The target was a HicB family antitoxin from a type II toxin-antitoxin system of Campylobacter sp.

Target sequence: MKDLAYYMSLPYEIKVKKLSKEEGGGFGAQMPIFEPFALFFGQGESEAEAIEDLWQAFAAHVEDALKHGDFIPEPTKPLSKNYAIAMKTNIMEQIDKEASRLGISRSALIAVGIQDYIKRNSI

Starting minibinder sequence: MVEEIIERFVEEFEKALRQIKPGMSPEERREFIWEKYMPSALRVKAKLKKAGAQEEFDRALISLMREVA

In silico complex, binder last:
Amino acid sequence: MKDLAYYMSLPYEIKVKKLSKEEGGGFGAQMPIFEPFALFFGQGESEAEAIEDLWQAFAAHVEDALKHGDFIPEPTKPLSKNYAIAMKTNIMEQIDKEASRLGISRSALIAVGIQDYIKRNSI
Amino acid sequence: MVEEIIERFVEEFEKALRQIKPGMSPEERREFIWEKYMPSALRVKAKLKKAGAQEEFDRALISLMREVA
Repeated sequence: MKDLAYYMSLPYEIKVKKLSKEEGGGFGAQMPIFEPFALFFGQGESEAEAIEDLWQAFAAHVEDALKHGDFIPEPTKPLSKNYAIAMKTNIMEQIDKEASRLGISRSALIAVGIQDYIKRNSI
Repeated sequence: MVEEIIERFVEEFEKALRQIKPGMSPEERREFIWEKYMPSALRVKAKLKKAGAQEEFDRALISLMREVA
């Protein structure tokens, strides 16, 4: 059974930033893996304080999620994971042909292409 | 007072819920609320931490986010 202690032991990535005056100053901390699933964060007058506060907020979130049976993302997933997608055959054939020309895998080409699109179109 | 600060934050958050458009997914609602209220939420937590009430803030935010679903 995965409990609070289990999740507290996992190596979650933490993002820390200096806060603007409009944000109340100091430092804020959050776990990017949770951004599509939950809203919790740490706040402090130092980076260390913000991180400590984040872990407390994380613990509260996990306790609530366990109580309600909600999904909790884990950072220890494999570096790569198989995903199933539906795609037209002619498009996948074009991807495979270009990947072969470049000497890289299908997955590598898809990742590079999407990262490039996001970089050009990010706000 | 801690309770008053939390109540005011909750009231402002609930007013924003009335502006959620039909058809938003739960994920889209969370993103809308986060963008709209992130600076205010950070400011409110900073105040409550000075009073030692950060745990109360975290619980209130959890409860509010359950109402968004």

All structures and changes in binding were computed, not measured.

The first variant changed tryptophan 34 to tyrosine and arginine 43 to lysine, both in the binder's second helix. The predicted interface was about as stable as before. Tyr34 gave up packing on target Leu39 but hydrogen-bonded to target Gln30 and Glu35, while Lys43 traded a hydrogen bond to the backbone of target Glu22 for one to Glu23. The starting design remained the baseline.

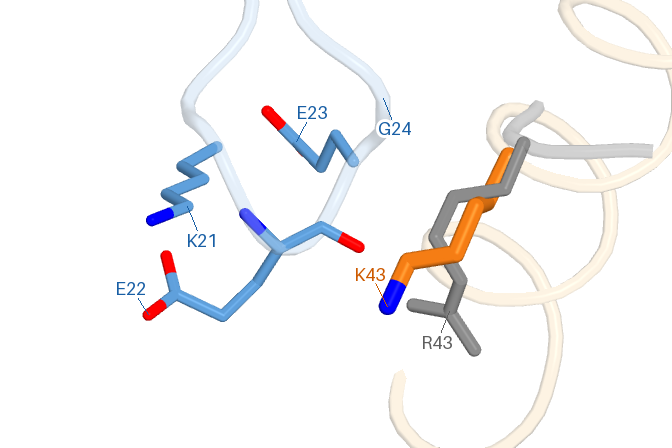
Arginine 43 to lysine near target Glu22, Glu23 and Gly24, with the old side chain gray, the new one orange and the target blue. Dashes in these pictures mark polar contacts in a single prediction; the description keeps to bonds found in a majority of the models.

Tryptophan 34 to arginine, with tyrosine 37 to methionine, made the binder far superior in predicted binding. Arg34 still packed on target Leu39, and added packing on Glu35 and a hydrogen bond to the Ala38 backbone. Arginine's long stem and polar tip may suit a loop offering both a hydrophobic side chain and backbone oxygens. Binder position 37 made no steady contact before or after, but its contribution was not isolated. This variant became the baseline.

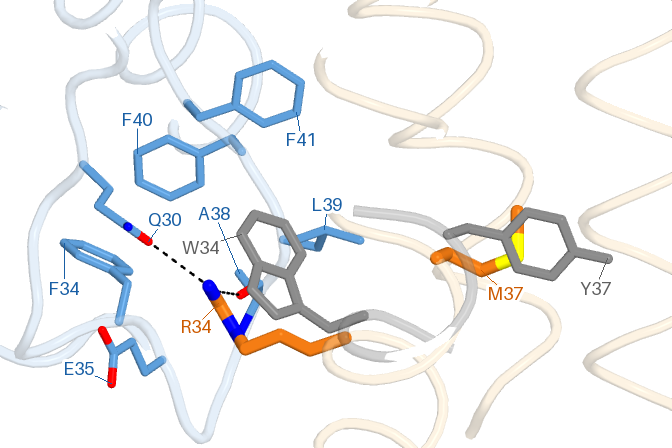
Tryptophan 34 to arginine and tyrosine 37 to methionine, with target Glu35, Ala38 and Leu39.

Arginine 43 to lysine, with leucine 61 to alanine in the third helix, was a predicted loss for binding. Lys43 kept most of the arginine's contacts, but Ala61 scarcely reached target Leu39, and binder Arg34 also came away from it. Poorer coverage of that leucine was a likely cause. The baseline stood.

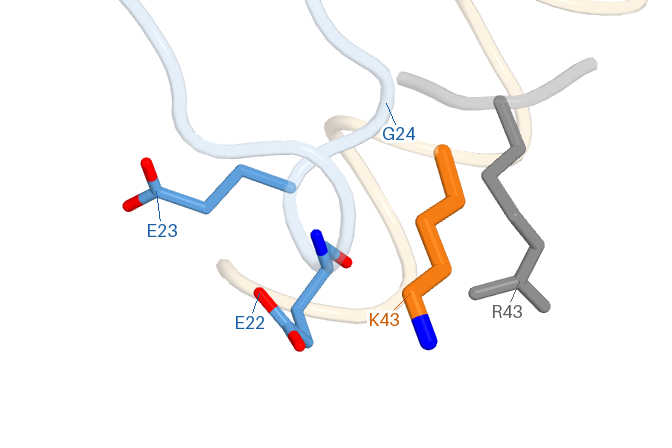
Arginine 43 to lysine beside target Glu22, Glu23 and Gly24.

After arginine 43 to asparagine and lysine 49 to glutamine, both in the second helix, the modelled interface was less stable. Asn43 kept a hydrogen bond but no longer packed on target Glu22 and Glu23. Gln49 bonded to the backbone of target Gln43 but lacked the salt bridge to target Glu49. Removing two positive charges from an acidic surface probably hurt, and neither substitution was kept.

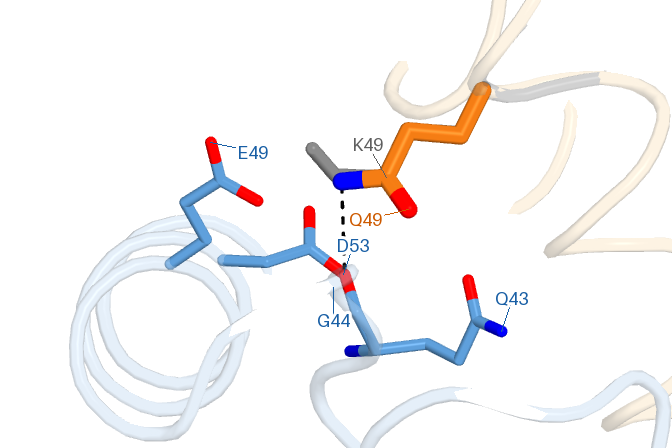
Lysine 49 to glutamine near target Gln43, Glu49 and Asp53.

Methionine 38 to isoleucine and leucine 42 to glutamate, in the middle of the second helix, left the binder inferior to the baseline in predicted binding. Ile38 lost the methionine's contact with target Phe41. Leu42 had packed on target Leu19, Glu23 and Phe41, whereas Glu42 kept only Phe41 and put a like charge near Glu23. Lost packing and repulsion could both have contributed, and the pair was dropped.

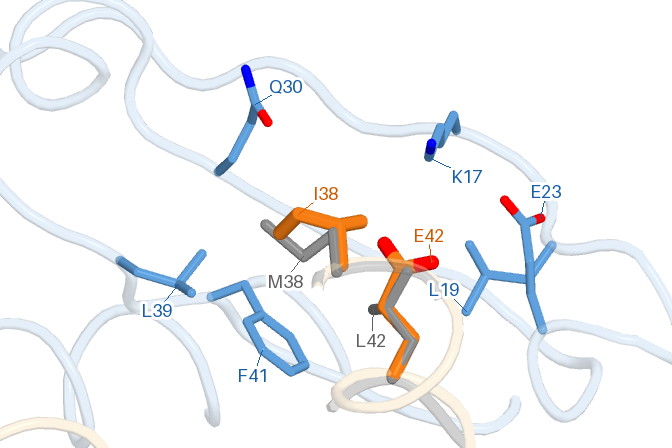
Methionine 38 to isoleucine and leucine 42 to glutamate, with target Leu19, Glu23, Leu39 and Phe41.

Alanine 41 to lysine and leucine 61 to tyrosine amounted to a large predicted loss. Lys41 packed on target Phe41 as the alanine had, and Tyr61 reached both Leu39 and Phe41, but binder Arg34 lost its hold on the target loop. The extra bulk may have shifted how the helices sat. The baseline was unchanged.

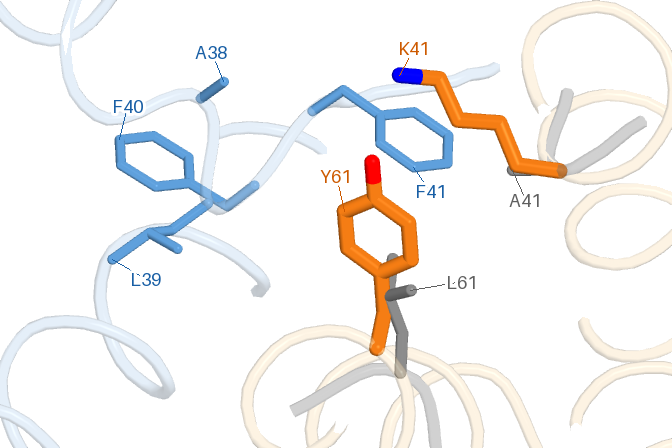
Alanine 41 to lysine and leucine 61 to tyrosine beside target Leu39 and Phe41.

With arginine 43 to methionine and leucine 61 to lysine, the computed interface was much less stable. Met43 packed on target Glu22 and Glu23 without the arginine's hydrogen bonds. Lys61 replaced packing on target Leu39 with a hydrogen bond to its backbone, and binder Phe57 left target Phe41. A charge was probably ill suited to this hydrophobic patch. Both substitutions were discarded.

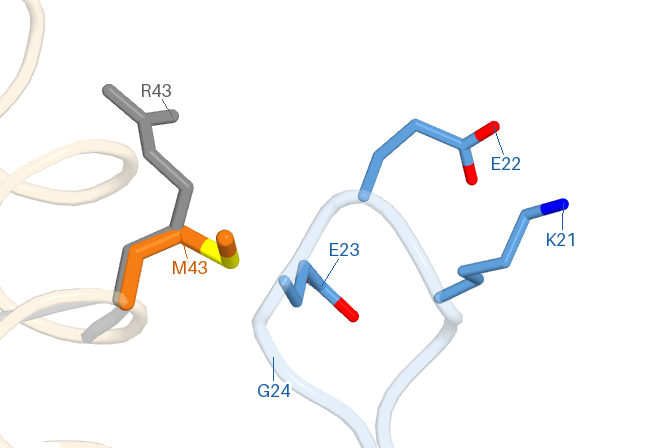
Arginine 43 to methionine near target Glu22 and Glu23, with the old binder laid onto the new pose.

Arginine 34 to histidine and leucine 42 to valine were predicted to make an inferior binder. His34 packed on target Glu35 and Leu39 but missed the Ala38 backbone, while Val42 kept all the leucine's partners. Binder Arg30 also lost its bond to the backbone of target Pro36, so a looser grip on that loop was one possible cause. The baseline stayed.

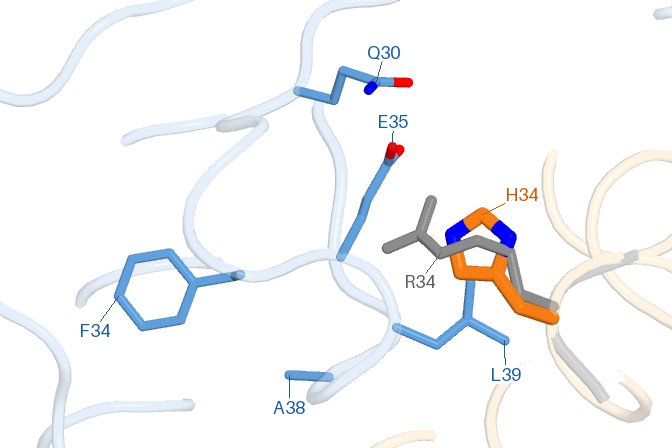
Arginine 34 to histidine beside target Glu35, Ala38 and Leu39.

Alanine 46 to histidine in the second helix, with leucine 61 to tyrosine, was a heavy loss for modelled binding. His46 added hydrogen bonds to target Gln43 and Glu45, and Tyr61 again reached Phe41. However, binder Arg30, Arg34 and Met38 each lost a contact along the stretch from target Glu35 to Leu39, perhaps because the larger side chains displaced them. The variant was set aside.

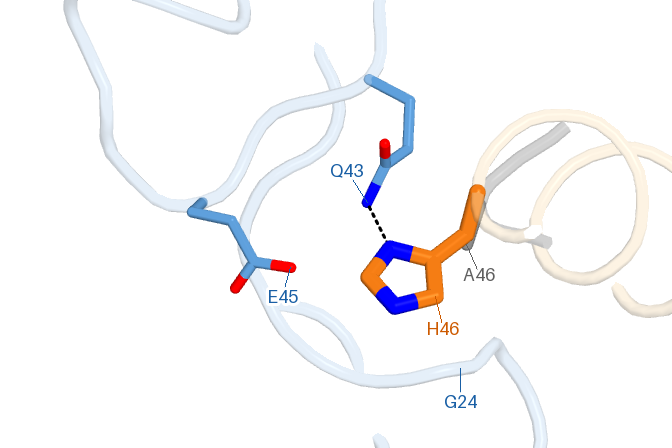
Alanine 46 to histidine with target Gly24, Gln43 and Glu45.

Leucine 42 to tyrosine and lysine 45 to tryptophan gave a far less stable predicted interface. The binder could not be placed reliably, so its new contacts were unknown. Both original residues had packed on target Phe41, and Lys45 had also bonded to its backbone and formed a salt bridge with target Asp53. Two large rings may not have fitted there, and neither was adopted.

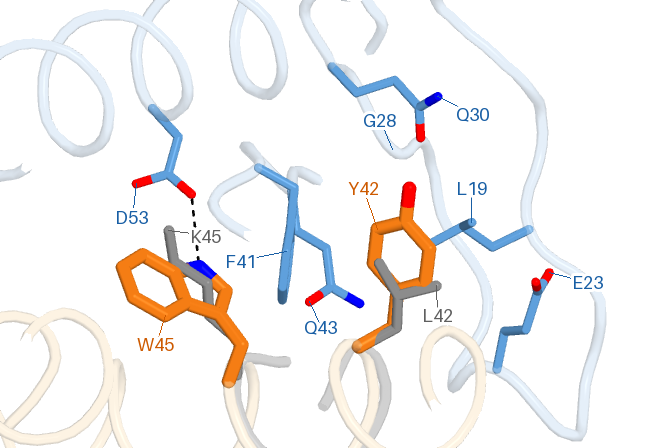
Leucine 42 to tyrosine and lysine 45 to tryptophan, with target Leu19, Glu23, Phe41 and Asp53.

Proline 39 to glutamate in the second helix, with leucine 61 to threonine, left predicted binding on par with the baseline. Glu39 packed on target Glu22, which the proline had only grazed, and Thr61 maintained contact with target Leu39. Binder Arg34 lost its Ala38 bond and Leu39 packing, so those contacts were apparently not always decisive. The baseline was retained.

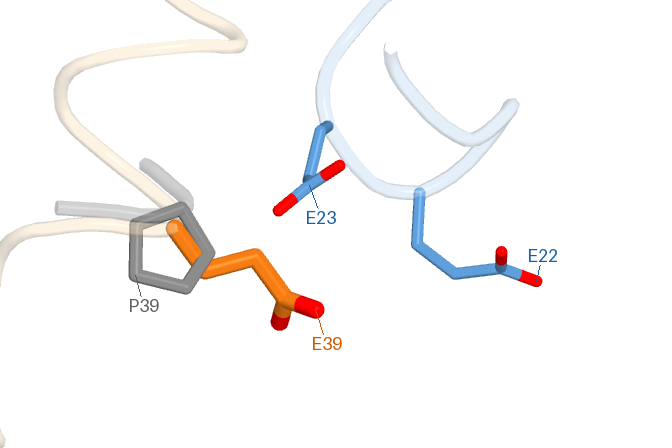
Proline 39 to glutamate beside target Glu22 and Glu23.

Isoleucine 62 to valine and arginine 66 to alanine, both in the third helix, were a large computed loss. Val62 kept the packing on target Ala60 and Asp64 and added His61. Ala66 made no steady contact, whereas the arginine had formed salt bridges with target Asp64 and Asp70 and a hydrogen bond to His68. Losing that network was the likelier cause, and the pair was not kept.

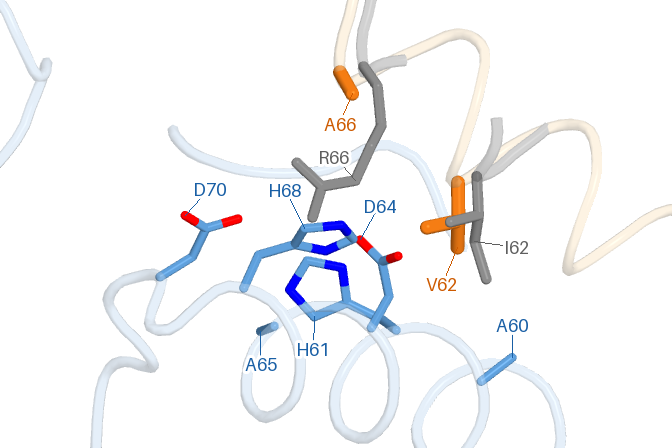
Isoleucine 62 to valine and arginine 66 to alanine, with target Ala60, Asp64, His68 and Asp70.

Following isoleucine 62 to leucine and arginine 66 to threonine, the predicted interface was less stable. Leu62 packed on target Asp64 but no longer on Ala60, and Thr66 had no lasting partner. This again suggested that the two target aspartates called for a long, positive side chain. The baseline held.

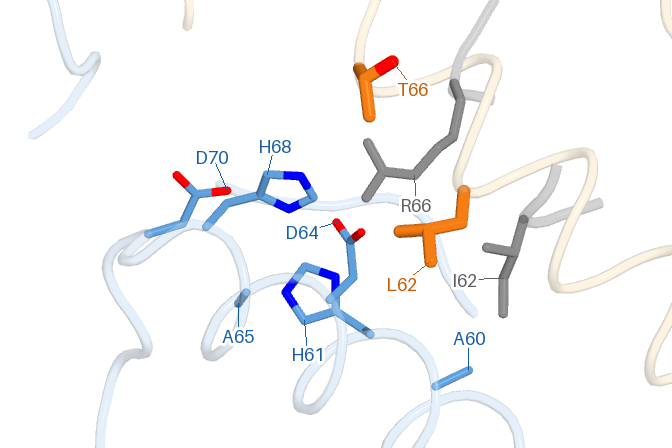
Isoleucine 62 to leucine and arginine 66 to threonine, with target Ala60, Asp64, His68 and Asp70.

Alanine 41 to valine and leucine 61 to phenylalanine made the binder far inferior in modelled binding. Val41 stayed on target Phe41, and Phe61 touched both Leu39 and Phe41, but binder Arg34 lost its Glu35 and Ala38 contacts. The resemblance to the Tyr61 variants suggested that a ring crowded this site, although none was tested alone. The variant was dropped.

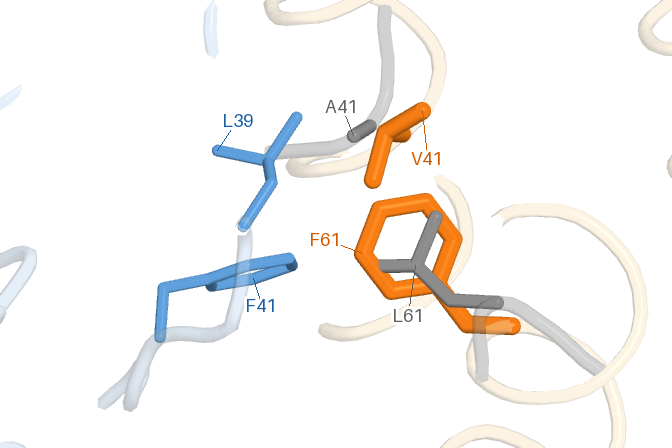
Alanine 41 to valine and leucine 61 to phenylalanine beside target Leu39 and Phe41.

Glutamate 31 to alanine in the second helix, with methionine 65 to phenylalanine in the third, was a predicted gain for binding. Phe65 packed on target Ala38 as well as the methionine's partner, Leu39. Binder Leu61 now reached target Phe41, and binder Ile62 reached target His61. The ring plausibly improved hydrophobic packing, though Ala31, which like the glutamate made no steady contact, may have helped indirectly. This variant became the baseline.

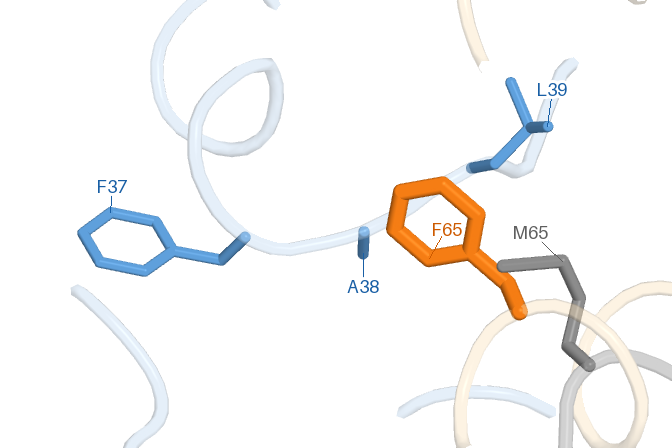
Methionine 65 to phenylalanine with target Phe37, Ala38 and Leu39.

After glutamate 27 to alanine in the second helix and glutamate 55 to arginine in the third, the computed interface was about as stable as before. Neither glutamate had contacted the target steadily, nor did Ala27. Arg55 gained a salt bridge to target Asp53 and packed on Gln56, but binder Arg59 lost its bridge to target Glu63, possibly cancelling the benefit. The baseline was kept.

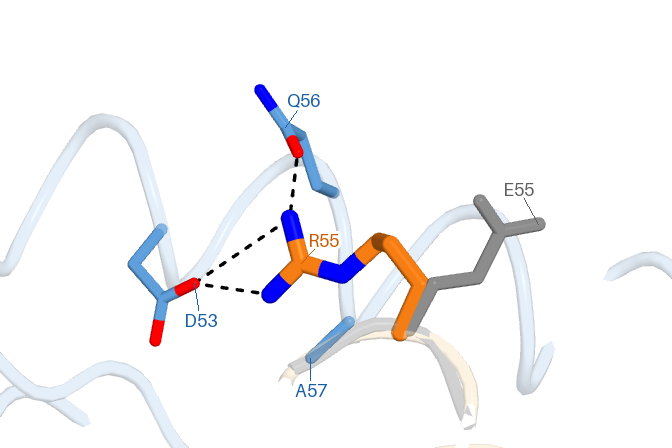
Glutamate 55 to arginine near target Asp53, Gln56 and Ala57.

Glutamate 27 to alanine, with leucine 48 to methionine in the same helix, left the binder level with the baseline in predicted binding. Ala27 only brushed target Ser100, Arg101 and Gly103, and binder position 48 had no steady contact either way. Both seemed peripheral, and neither substitution was carried forward.

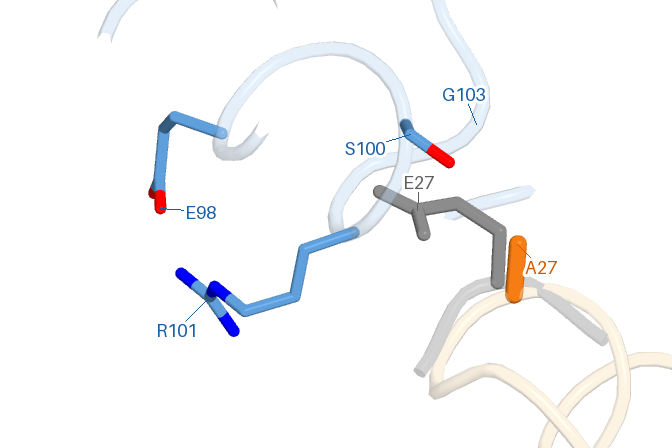
Glutamate 27 to alanine near target Ser100, Arg101 and Gly103.

The best design carried glutamate 31 to alanine, tryptophan 34 to arginine, tyrosine 37 to methionine and methionine 65 to phenylalanine. It had a confidently modelled interface and was predicted to bind far better than the starting design.

Final sequence: MVEEIIERFVEEFEKALRQIKPGMSPEERRAFIREKMMPSALRVKAKLKKAGAQEEFDRALISLFREVA

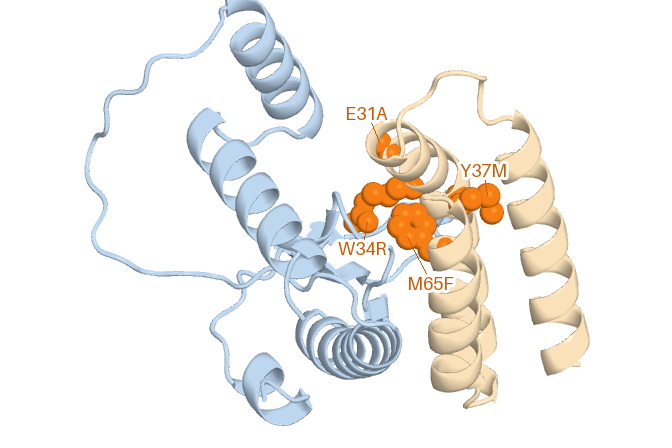
The final complex, with the target pale blue, the binder pale orange and the side chains that differ from the start as orange spheres.

The predictions favored covering target Leu39 and Phe41 with binder Met38, Ala41, Leu42, Leu61 and Phe65, with Ile62 against the neighboring target helix. Around this hydrophobic core they favored long, positive side chains: Arg30 and Arg34 for the loop backbone at target Pro36 and Ala38, Arg43 for Glu22 and Glu23, Lys45 and Lys49 for Asp53 and Glu49, and Arg66 for Asp64, His68 and Asp70.

Because substitutions came in pairs, individual effects remained inferences. On the binder, the predictions argued against a ring, lysine or alanine at 61 (threonine was tolerated), a negative charge at 42, rings at both 42 and 45, and short or uncharged replacements at 43, 49 and 66. They favored added contacts mainly when the rest of the interface stayed in place.